Substitutions in an antibody Fv directed at a bacterial molybdopterin synthase sulfur carrier subunit

Target, the sulfur carrier subunit: MTVKVNISYFAWLRERAGVETEQFETSAQTPAQLWTELDARHDFNTERRHLKVAVNDAFSSWDASLADGDRIVFIPPVSGG

Starting Fv, with heavy (HC) and light (LC) variable domains: VH: QVQLVQSGAEVKKPGSSVKVSCKASGGSIRDLLISWVRQAPGQGLEWMGWILPEIRLRNYAQKFQGRVIITADESSNTAYMELNSLKSEDTAVYYCAKAIEDYDDSDYSLYYGALDIWGQGTMVTVSS VL: DIVLTQTPLSLPVSLGDQASISCRSSQSLPDDDWAPEMHWYLQKPGQSPKLLIYKTSNRFSGVPDRFSGSGSGTDFTLKISRVEAEDLGVYFCSQDDPLLEITFGAGTKLELK

The two are predicted to dock like this:
Amino acid sequence: MTVKVNISYFAWLRERAGVETEQFETSAQTPAQLWTELDARHDFNTERRHLKVAVNDAFSSWDASLADGDRIVFIPPVSGG
Amino acid sequence: QVQLVQSGAEVKKPGSSVKVSCKASGGSIRDLLISWVRQAPGQGLEWMGWILPEIRLRNYAQKFQGRVIITADESSNTAYMELNSLKSEDTAVYYCAKAIEDYDDSDYSLYYGALDIWGQGTMVTVSS
Amino acid sequence: DIVLTQTPLSLPVSLGDQASISCRSSQSLPDDDWAPEMHWYLQKPGQSPKLLIYKTSNRFSGVPDRFSGSGSGTDFTLKISRVEAEDLGVYFCSQDDPLLEITFGAGTKLELK
């Protein structure tokens, strides 16, 4: 079972992805699983423990359930770039 | 250069609400992280929350969760802070301020607690 | 929750003195990607706060070099090598945390003896 989610990249993740947003079809059930796919796709070379995730305008746990049409944003660290 | 100009002073009764505006110029509000910080007379600074319109994200201090609403209107280039169920201890100067952005070579860093541009402040007095 | 403890709360000086203000952070922060970053502000009477130092030791644009910041771990210091009249006011430290919230210290009033 797959869902289509809308991903927004922020800060240096945007630069590495080469796009600001993308619609992504995935079988991932959680933001954690989704990040694993996106890291492999874009070669971010960054583990999720270094990020925060937002789902539909609010911070989310990495183990939340993804739904079709969700808007996902990954937020890199404040400093240390 | 970004500037932040706030709405004028307000006098409110307990139990009412206040909505303070923060108009940006010299840049788009969409691209700014705007914090709201208040200061009661003779007291220190207290962070209330921030908004990052670019990614439609809000973050509120636990103390204000449920009473504060922070929004931004890109068409008017203005951020807003609304505080509900006012009490006399909410009497304070309310500031908006933007986080510093550090663009360095190919890296981008956002320092949420480093507020480089501040509005002039809005005095809100809550009295019977 | 982070608590920032500033000392002293009041610092009487004579012009030309060196001044030193301490800010101590409560523990419990990760110290790799989310290492504590300390920021410092000066607020003069009737004015908005002004950013002086960010990221522990970086002077903000236009801040004189008599201001310096230092520290690591939980202990941070703002120093003024030679106090001038324009430096009088209340100094606040500030720190962001892993939940991207902002904490301020209670302030240190730098004032003439």
């Amino acid at each position: 079972m797959t869902v289509k989610v809308n991903i927004s990249y922020f800060a240096w993740l945007r630069e590495r992805a080469g796009v600001e947003t993308e619609q992504f079809e995935t079988s991932a059930q959680t933001p954690a699983q989704l990040w694993t796919e996106l890291d492999a796709r874009h070669d971010f070379n960054t583990e999720r423990r270094h990020l925060k995730v937002a789902v539909n305008d609010a911070f989310s746990s990495w183990d939340a359930s993804l739904a079709d049409g969700d808007r996902i944003v990954f937020i890199p660290p404040v400093s240390g770039g | 250069q970004v500037q932040l100009v706030q709405s004028g002073a307000e006098v409110k009764k307990p139990g009412s609400s206040v909505k303070v505006s923060c108009k940006a110029s010299g840049g788009s509000i969409r691209d700014l992280l705007i914090s709201w910080v208040r200061q009661a007379p003779g007291q220190g600074l207290e962070w209330m929350g921030w908004i990052l319109p670019e990614i439609r994200l809000r973050n509120y201090a636990q103390k204000f969760q449920g009473r504060v609403i922070i929004t931004a209107d890109e068409s008017s280039n203005t951020a807003y802070m609304e505080l509900n169920s006012l009490k006399s201890e909410d009497t304070a100067v309310y500031y908006c301020a933007k986080a510093i952005e550090d663009y360095d070579d190919s890296d981008y860093s956002l320092y949420y607690g480093a507020l480089d541009i501040w509005g002039q402040g809005t005095m809100v007095t809550v009295s019977s | 929750d982070i608590v920032l403890t500033q000392t002293p709360l009041s610092l009487p000086v004579s012009l030309g003195d060196q001044a030193s203000i301490s800010c101590r952070s409560s523990q419990s922060l990760p110290d790799d990607d989310w290492a504590p970053e300390m920021h410092w502000y000066l607020q003069k009477p009737g004015q908005s706060p002004k950013l002086l130092i960010y990221k522990t030791s970086n002077r903000f644009s236009g801040v004189p070099d008599r201001f310096s910041g230092s520290g690591s771990g939980t202990d941070f210091t703002l120093k003024i090598s030679r106090v001038e009249a324009e430096d009088l006011g209340v100094y606040f430290c500030s720190q962001d945390d892993p939940l991207l919230e902002i904490t301020f210290g209670a302030g240190t009033k730098l004032e003439l003896k």

The site comprised strand residues such as Phe10, Lys52, Arg71 and Ile75, the helical Arg14 and His50, a loop carrying Asp57 and Phe59, and the C-terminal stretch from Pro76 to Gly80. At the start, CDR-H2 lay against Phe10 and Phe59, CDR-H3 against Val78 and Ser79, and CDR-L1 against His50 and Pro77.

Antibody residues are marked HC or LC and numbered sequentially along each chain; unmarked residues belong to the target. All structures and outcomes were computed, and none was tested in the laboratory. Each variant was made from, and compared with, the best design up to that point, called the baseline.

(1) HC p.Tyr112Phe gave a large predicted gain and became the baseline. This CDR-H3 ring packed against Val78 both before and after losing its hydroxyl. A wholly nonpolar ring may have suited the valine better, since a hydroxyl is costly to bury without a partner, but the unchanged contact did not explain the size of the gain.

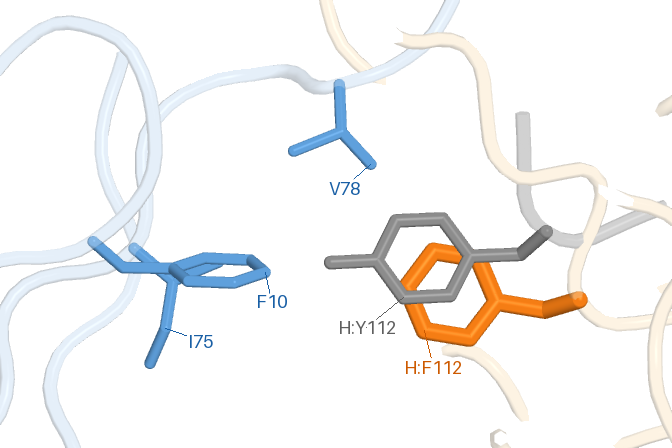
HC p.Tyr112Phe near target Phe10, Ile75 and Val78, with the old side chain in gray, the new one in orange and target residues in blue. In every panel, a dashed line is a polar contact in that particular model; the description keeps to bonds found in a majority of the models.

(2) For HC p.Ser109Asn, also in CDR-H3, the predicted effect was positive, and the substitution was carried forward. The serine had only grazed Val78, Ser79 and Gly80, whereas the asparagine formed a hydrogen bond to the Gly80 backbone. Glycine offers a partner little besides its main chain, and the longer amide probably reached a group that the serine could not.

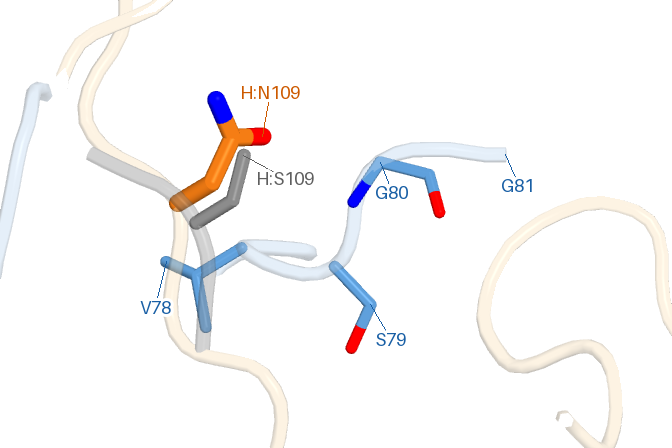
HC p.Ser109Asn with target Val78, Ser79, Gly80 and Gly81.

(3) LC p.Asp33Pro produced a large predicted loss and was discarded. In CDR-L1, the aspartate had hydrogen-bonded to His50 while packing against both His50 and Pro77. Proline preserved the packing but had no polar side chain to offer the imidazole, which suggested that packing alone was insufficient here. The bond from HC Asn109 to Gly80 also disappeared.

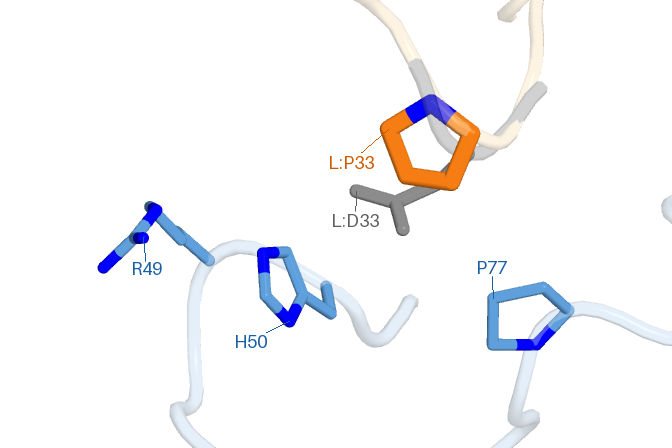
LC p.Asp33Pro with target Arg49, His50 and Pro77.

(4) HC p.Leu52Ile had a strongly negative predicted effect, and the baseline stood. Either isomer packed against Phe10 from CDR-H2. Elsewhere, HC Arg58 lost its salt bridge and backbone hydrogen bond with Asp57, and HC Asn109 let go of Gly80, while HC Leu110 gained packing on Phe10 and LC Trp34 on Leu51. Isoleucine branches closer to the main chain and may have displaced the loop enough to disturb these polar contacts.

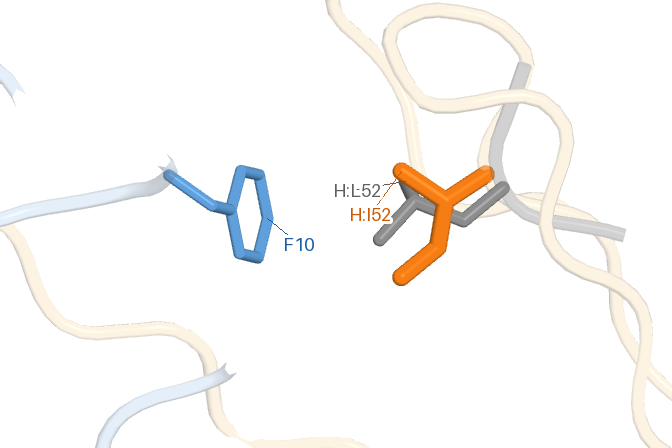
HC p.Leu52Ile with target Phe10.

(5) With HC p.Leu110Met came a large predicted loss, so leucine was retained. This CDR-H3 residue had packed on Val78 and shared a main-chain hydrogen bond with it. Methionine spread over Val78, Ser79 and Gly80, but the main-chain bond passed to HC Tyr111, and HC Phe112 moved from Val78 to Ser79. The bonds from HC Asn109 to Gly80 and LC Pro98 to Lys52 were lost. The loop appeared to have slipped out of register with the target's tail.

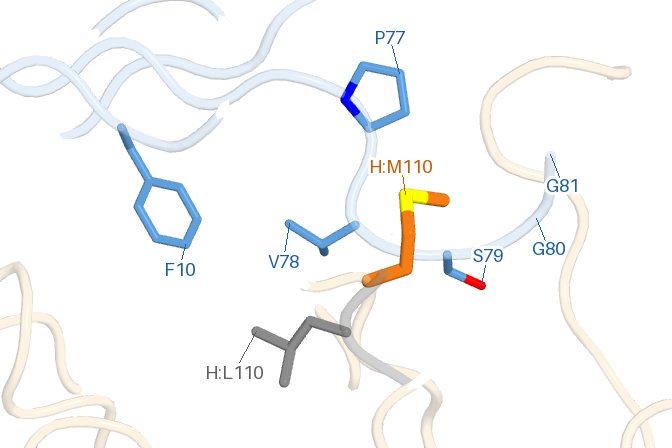
HC p.Leu110Met with target Phe10 and the stretch from Pro77 to Gly81.

(6) The predicted effect of HC p.Arg56Ser was strongly negative, and it was not kept. The CDR-H2 arginine had formed a salt bridge with Asp57 and packed against Arg71, despite their like charges. Serine retained only the backbone hydrogen bond to Arg71. Any relief from repulsion was apparently outweighed by the loss of the ion pair and the long packing surface.

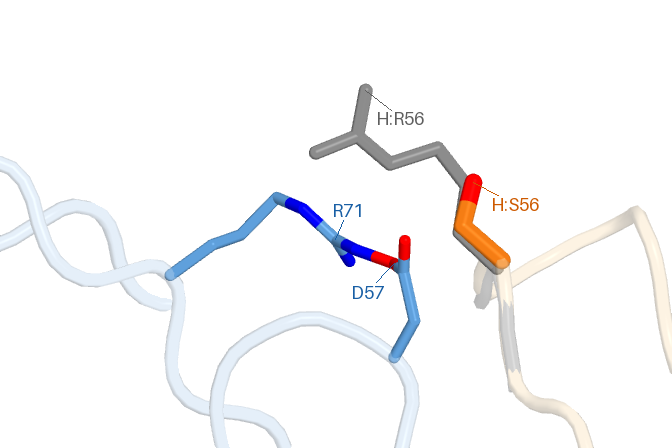
HC p.Arg56Ser with target Asp57 and Arg71.

(7) HC p.Glu54Ile + LC p.Asp33Gly led to a large predicted loss, and neither was adopted. The CDR-H2 glutamate had packed on Phe10 and formed a salt bridge with Arg14, though it lay near the like-charged Glu20; isoleucine made only marginal contact with Phe10 and Arg14. Glycine gave up the hydrogen bond to His50 and scarcely reached Pro77. The main-chain bond between HC Leu110 and Val78 also went. Each substitution removed a polar anchor, so the loss could not be assigned to one.

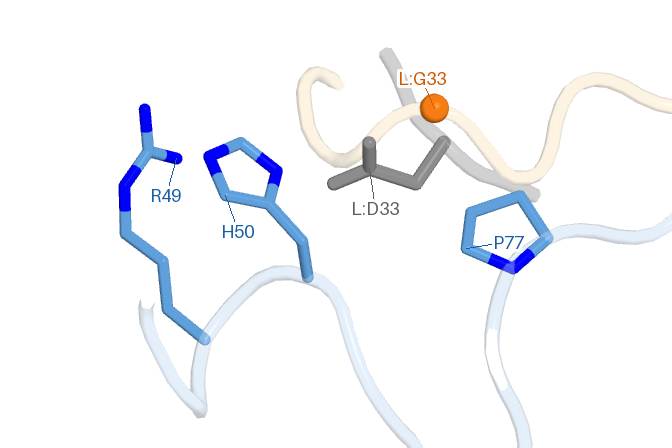
LC p.Asp33Gly with target Arg49, His50 and Pro77.

(8) HC p.Arg58Ser + LC p.Asp33Arg resulted in a large predicted loss, leaving the baseline as it was. In CDR-H2, HC Arg58 had held Asp57 by a salt bridge and a main-chain hydrogen bond, while serine made no lasting contact. LC Arg33 packed on His50 without hydrogen-bonding to it and no longer touched Pro77. LC Trp34 also left Ile75 and Pro76, and HC Asn109 left Gly80. Either substitution, or both, could have been responsible.

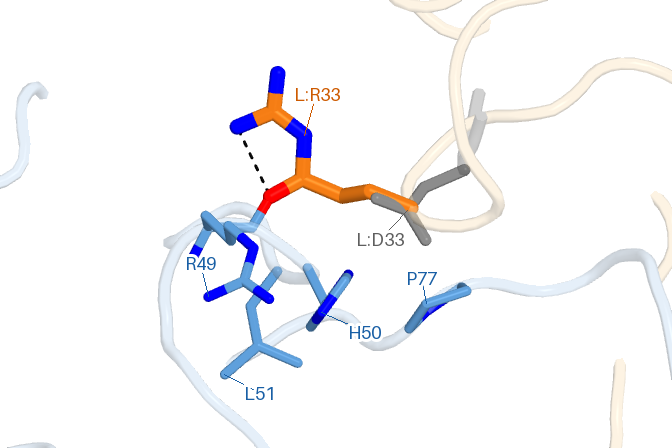
LC p.Asp33Arg with target Arg49, His50, Leu51 and Pro77.

(9) For LC p.Leu100Tyr, the predicted effect was markedly negative, and the variant was set aside. The CDR-L3 leucine had packed against Lys52 and Phe59, but tyrosine kept only Phe59, and the nearby LC Pro98 lost its backbone hydrogen bond to Lys52. The larger, rigid ring probably fitted poorly beside the lysine. New packing elsewhere, on Arg14, Asp57 and Leu51, did not compensate.

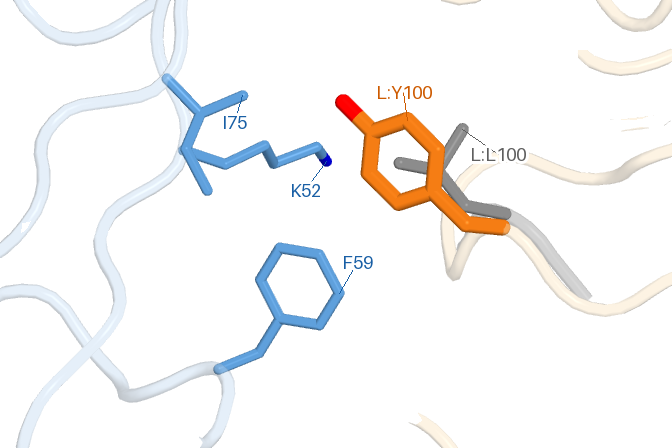
LC p.Leu100Tyr with target Lys52, Phe59 and Ile75.

(10) HC p.Tyr108Gly + HC p.Leu110Ile brought a large predicted loss and went no further. Both original CDR-H3 side chains had packed on Val78 in the baseline. Glycine had no stable contact, and isoleucine only brushed Val78, without the main-chain hydrogen bond. HC Asn109, between them, lost its bond to Gly80. The loop seemed to have loosened its hold on the tail, though the share of each substitution was unresolved.

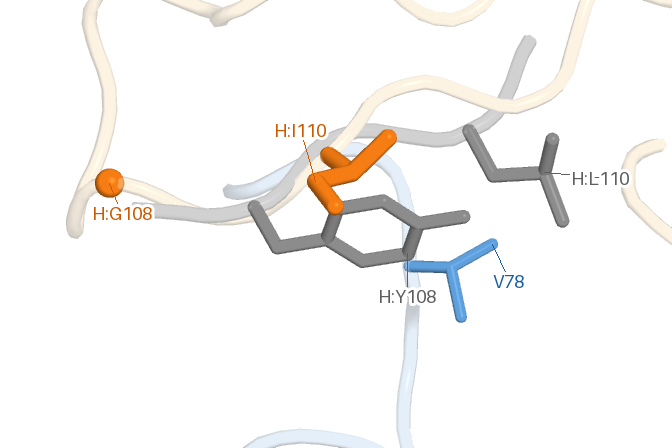
HC p.Tyr108Gly + HC p.Leu110Ile with target Val78, the old binder superimposed on the new pose.

(11) HC p.Glu54Asp + HC p.Asp107Thr yielded a predicted gain, and both entered the baseline. The shorter HC Asp54 kept the salt bridge with Arg14 and was no longer close to Glu20. It also stopped packing on Phe10, against which HC Tyr108 now lay. HC position 107, in CDR-H3, had no persistent target contact as either residue. Keeping the ion pair with less repulsion was a plausible explanation, but neither substitution was tested alone, and an indirect effect of the threonine remained possible.

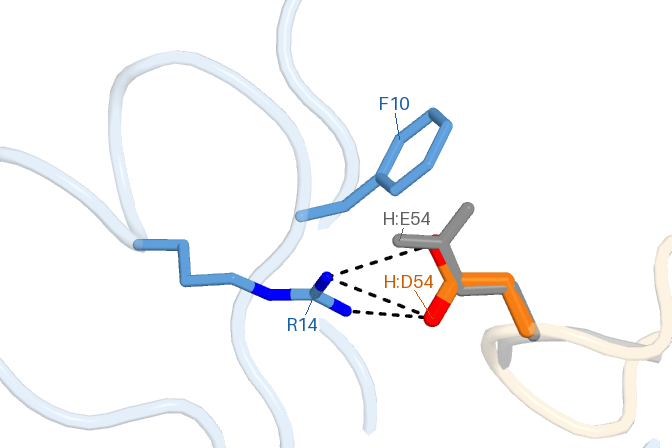
HC p.Glu54Asp with target Phe10 and Arg14.

(12) LC p.Phe60Ala was predicted to be about neutral and was not carried forward. Neither side chain at this CDR-L2 position made sustained contact with the target, consistent with its tolerating a much smaller residue. The backbone hydrogen bond from HC Ile55 to Arg71 was lost, with little apparent consequence.

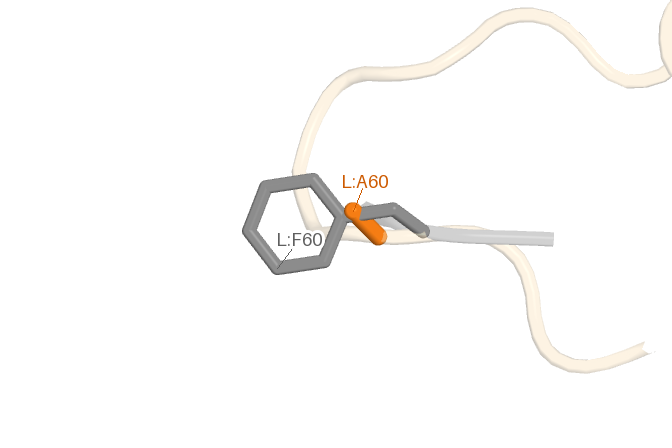
LC p.Phe60Ala, with no target residue near enough to be drawn.

(13) LC p.Asp33Pro, repeated on the newer baseline, showed a large predicted loss and was rejected. As in variant 3, proline packed on His50 and Pro77 but lacked the hydrogen bond to His50. This time no contact was lost elsewhere, which strengthened the inference that the aspartate's own bond mattered, although proline may also have constrained the loop.

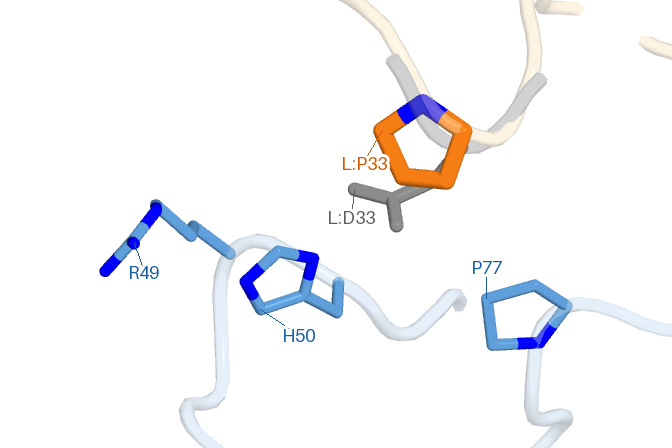
LC p.Asp33Pro on the newer baseline, with target Arg49, His50 and Pro77.

(14) The predicted effect of HC p.Tyr108Gly alone was strongly negative, so tyrosine stayed. Its ring had been packing on Phe10, whereas glycine only skimmed Ala11 and Trp12. HC Leu110 lost its backbone bonds to Val78 and Ser79, with HC Tyr111 taking over the former, and LC Pro98 lost its bond to Lys52. Whether resting on Phe10 or, as before variant 10, on Val78, the ring probably helped to hold CDR-H3 in place.

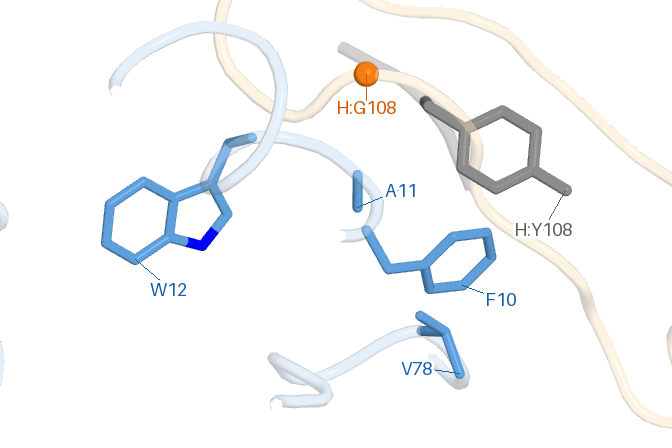
HC p.Tyr108Gly with target Phe10, Ala11, Trp12 and Val78.

(15) HC p.Arg58Tyr caused a large predicted loss and was not retained. Tyrosine kept the main-chain hydrogen bond with Asp57 and packed against that residue, but could not reproduce the salt bridge. HC Leu110 also lost its backbone bond to Ser79. The result suggested that a neutral ring was a poor replacement for a positive charge beside this carboxylate, in keeping with variant 8.

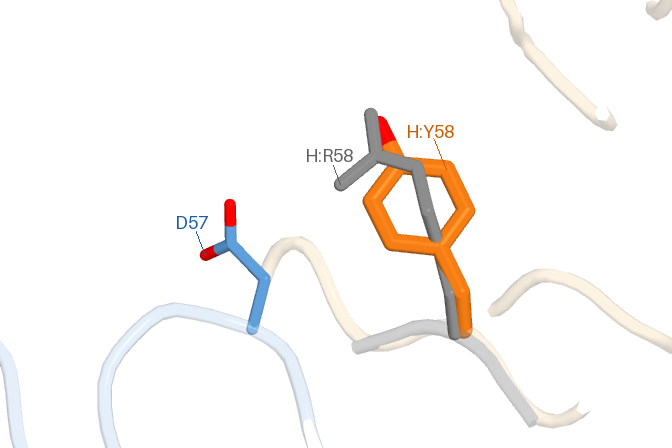
HC p.Arg58Tyr with target Asp57.

The best design overall was variant 11, which carried HC p.Glu54Asp + HC p.Asp107Thr + HC p.Ser109Asn + HC p.Tyr112Phe. It showed a large predicted gain over the starting Fv, and its interface was modelled with confidence.

Final sequence: VH: QVQLVQSGAEVKKPGSSVKVSCKASGGSIRDLLISWVRQAPGQGLEWMGWILPDIRLRNYAQKFQGRVIITADESSNTAYMELNSLKSEDTAVYYCAKAIEDYDDSTYNLYFGALDIWGQGTMVTVSS VL: DIVLTQTPLSLPVSLGDQASISCRSSQSLPDDDWAPEMHWYLQKPGQSPKLLIYKTSNRFSGVPDRFSGSGSGTDFTLKISRVEAEDLGVYFCSQDDPLLEITFGAGTKLELK

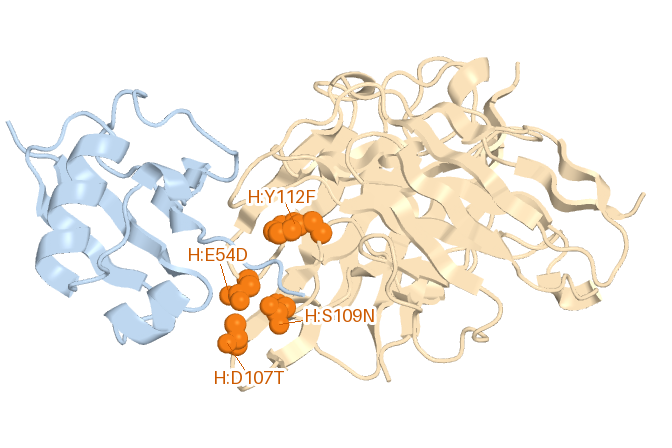
The final complex, with the target in pale blue, the binder in pale orange and side chains that differ from the start as orange spheres.

Against this target, the predictions favored closely fitted hydrophobic side chains: HC Leu52 and HC Tyr108 on Phe10, HC Leu110 and HC Phe112 on Val78, and LC Leu100 against Lys52 and Phe59. HC Trp50, HC Ile55, HC Leu57 and LC Trp34 supplied further packing but were never varied. Around these, the predictions favored specific polar partners: a carboxylate at HC 54 for Arg14, arginine at HC 58 for Asp57, aspartate at LC 33 for His50, and asparagine at HC 109 for the Gly80 backbone. Arginine was also preferred to serine at HC 56, where the final model kept its packing on Arg71 but not its salt bridge.

The predictions disfavored removing those charges or the HC Tyr108 ring, and replacing the interface leucines tested, even with isoleucine or methionine. The changes that fared best were modest ones that preserved the salt bridge to Arg14 and the alignment of CDR-H3 along the target's tail.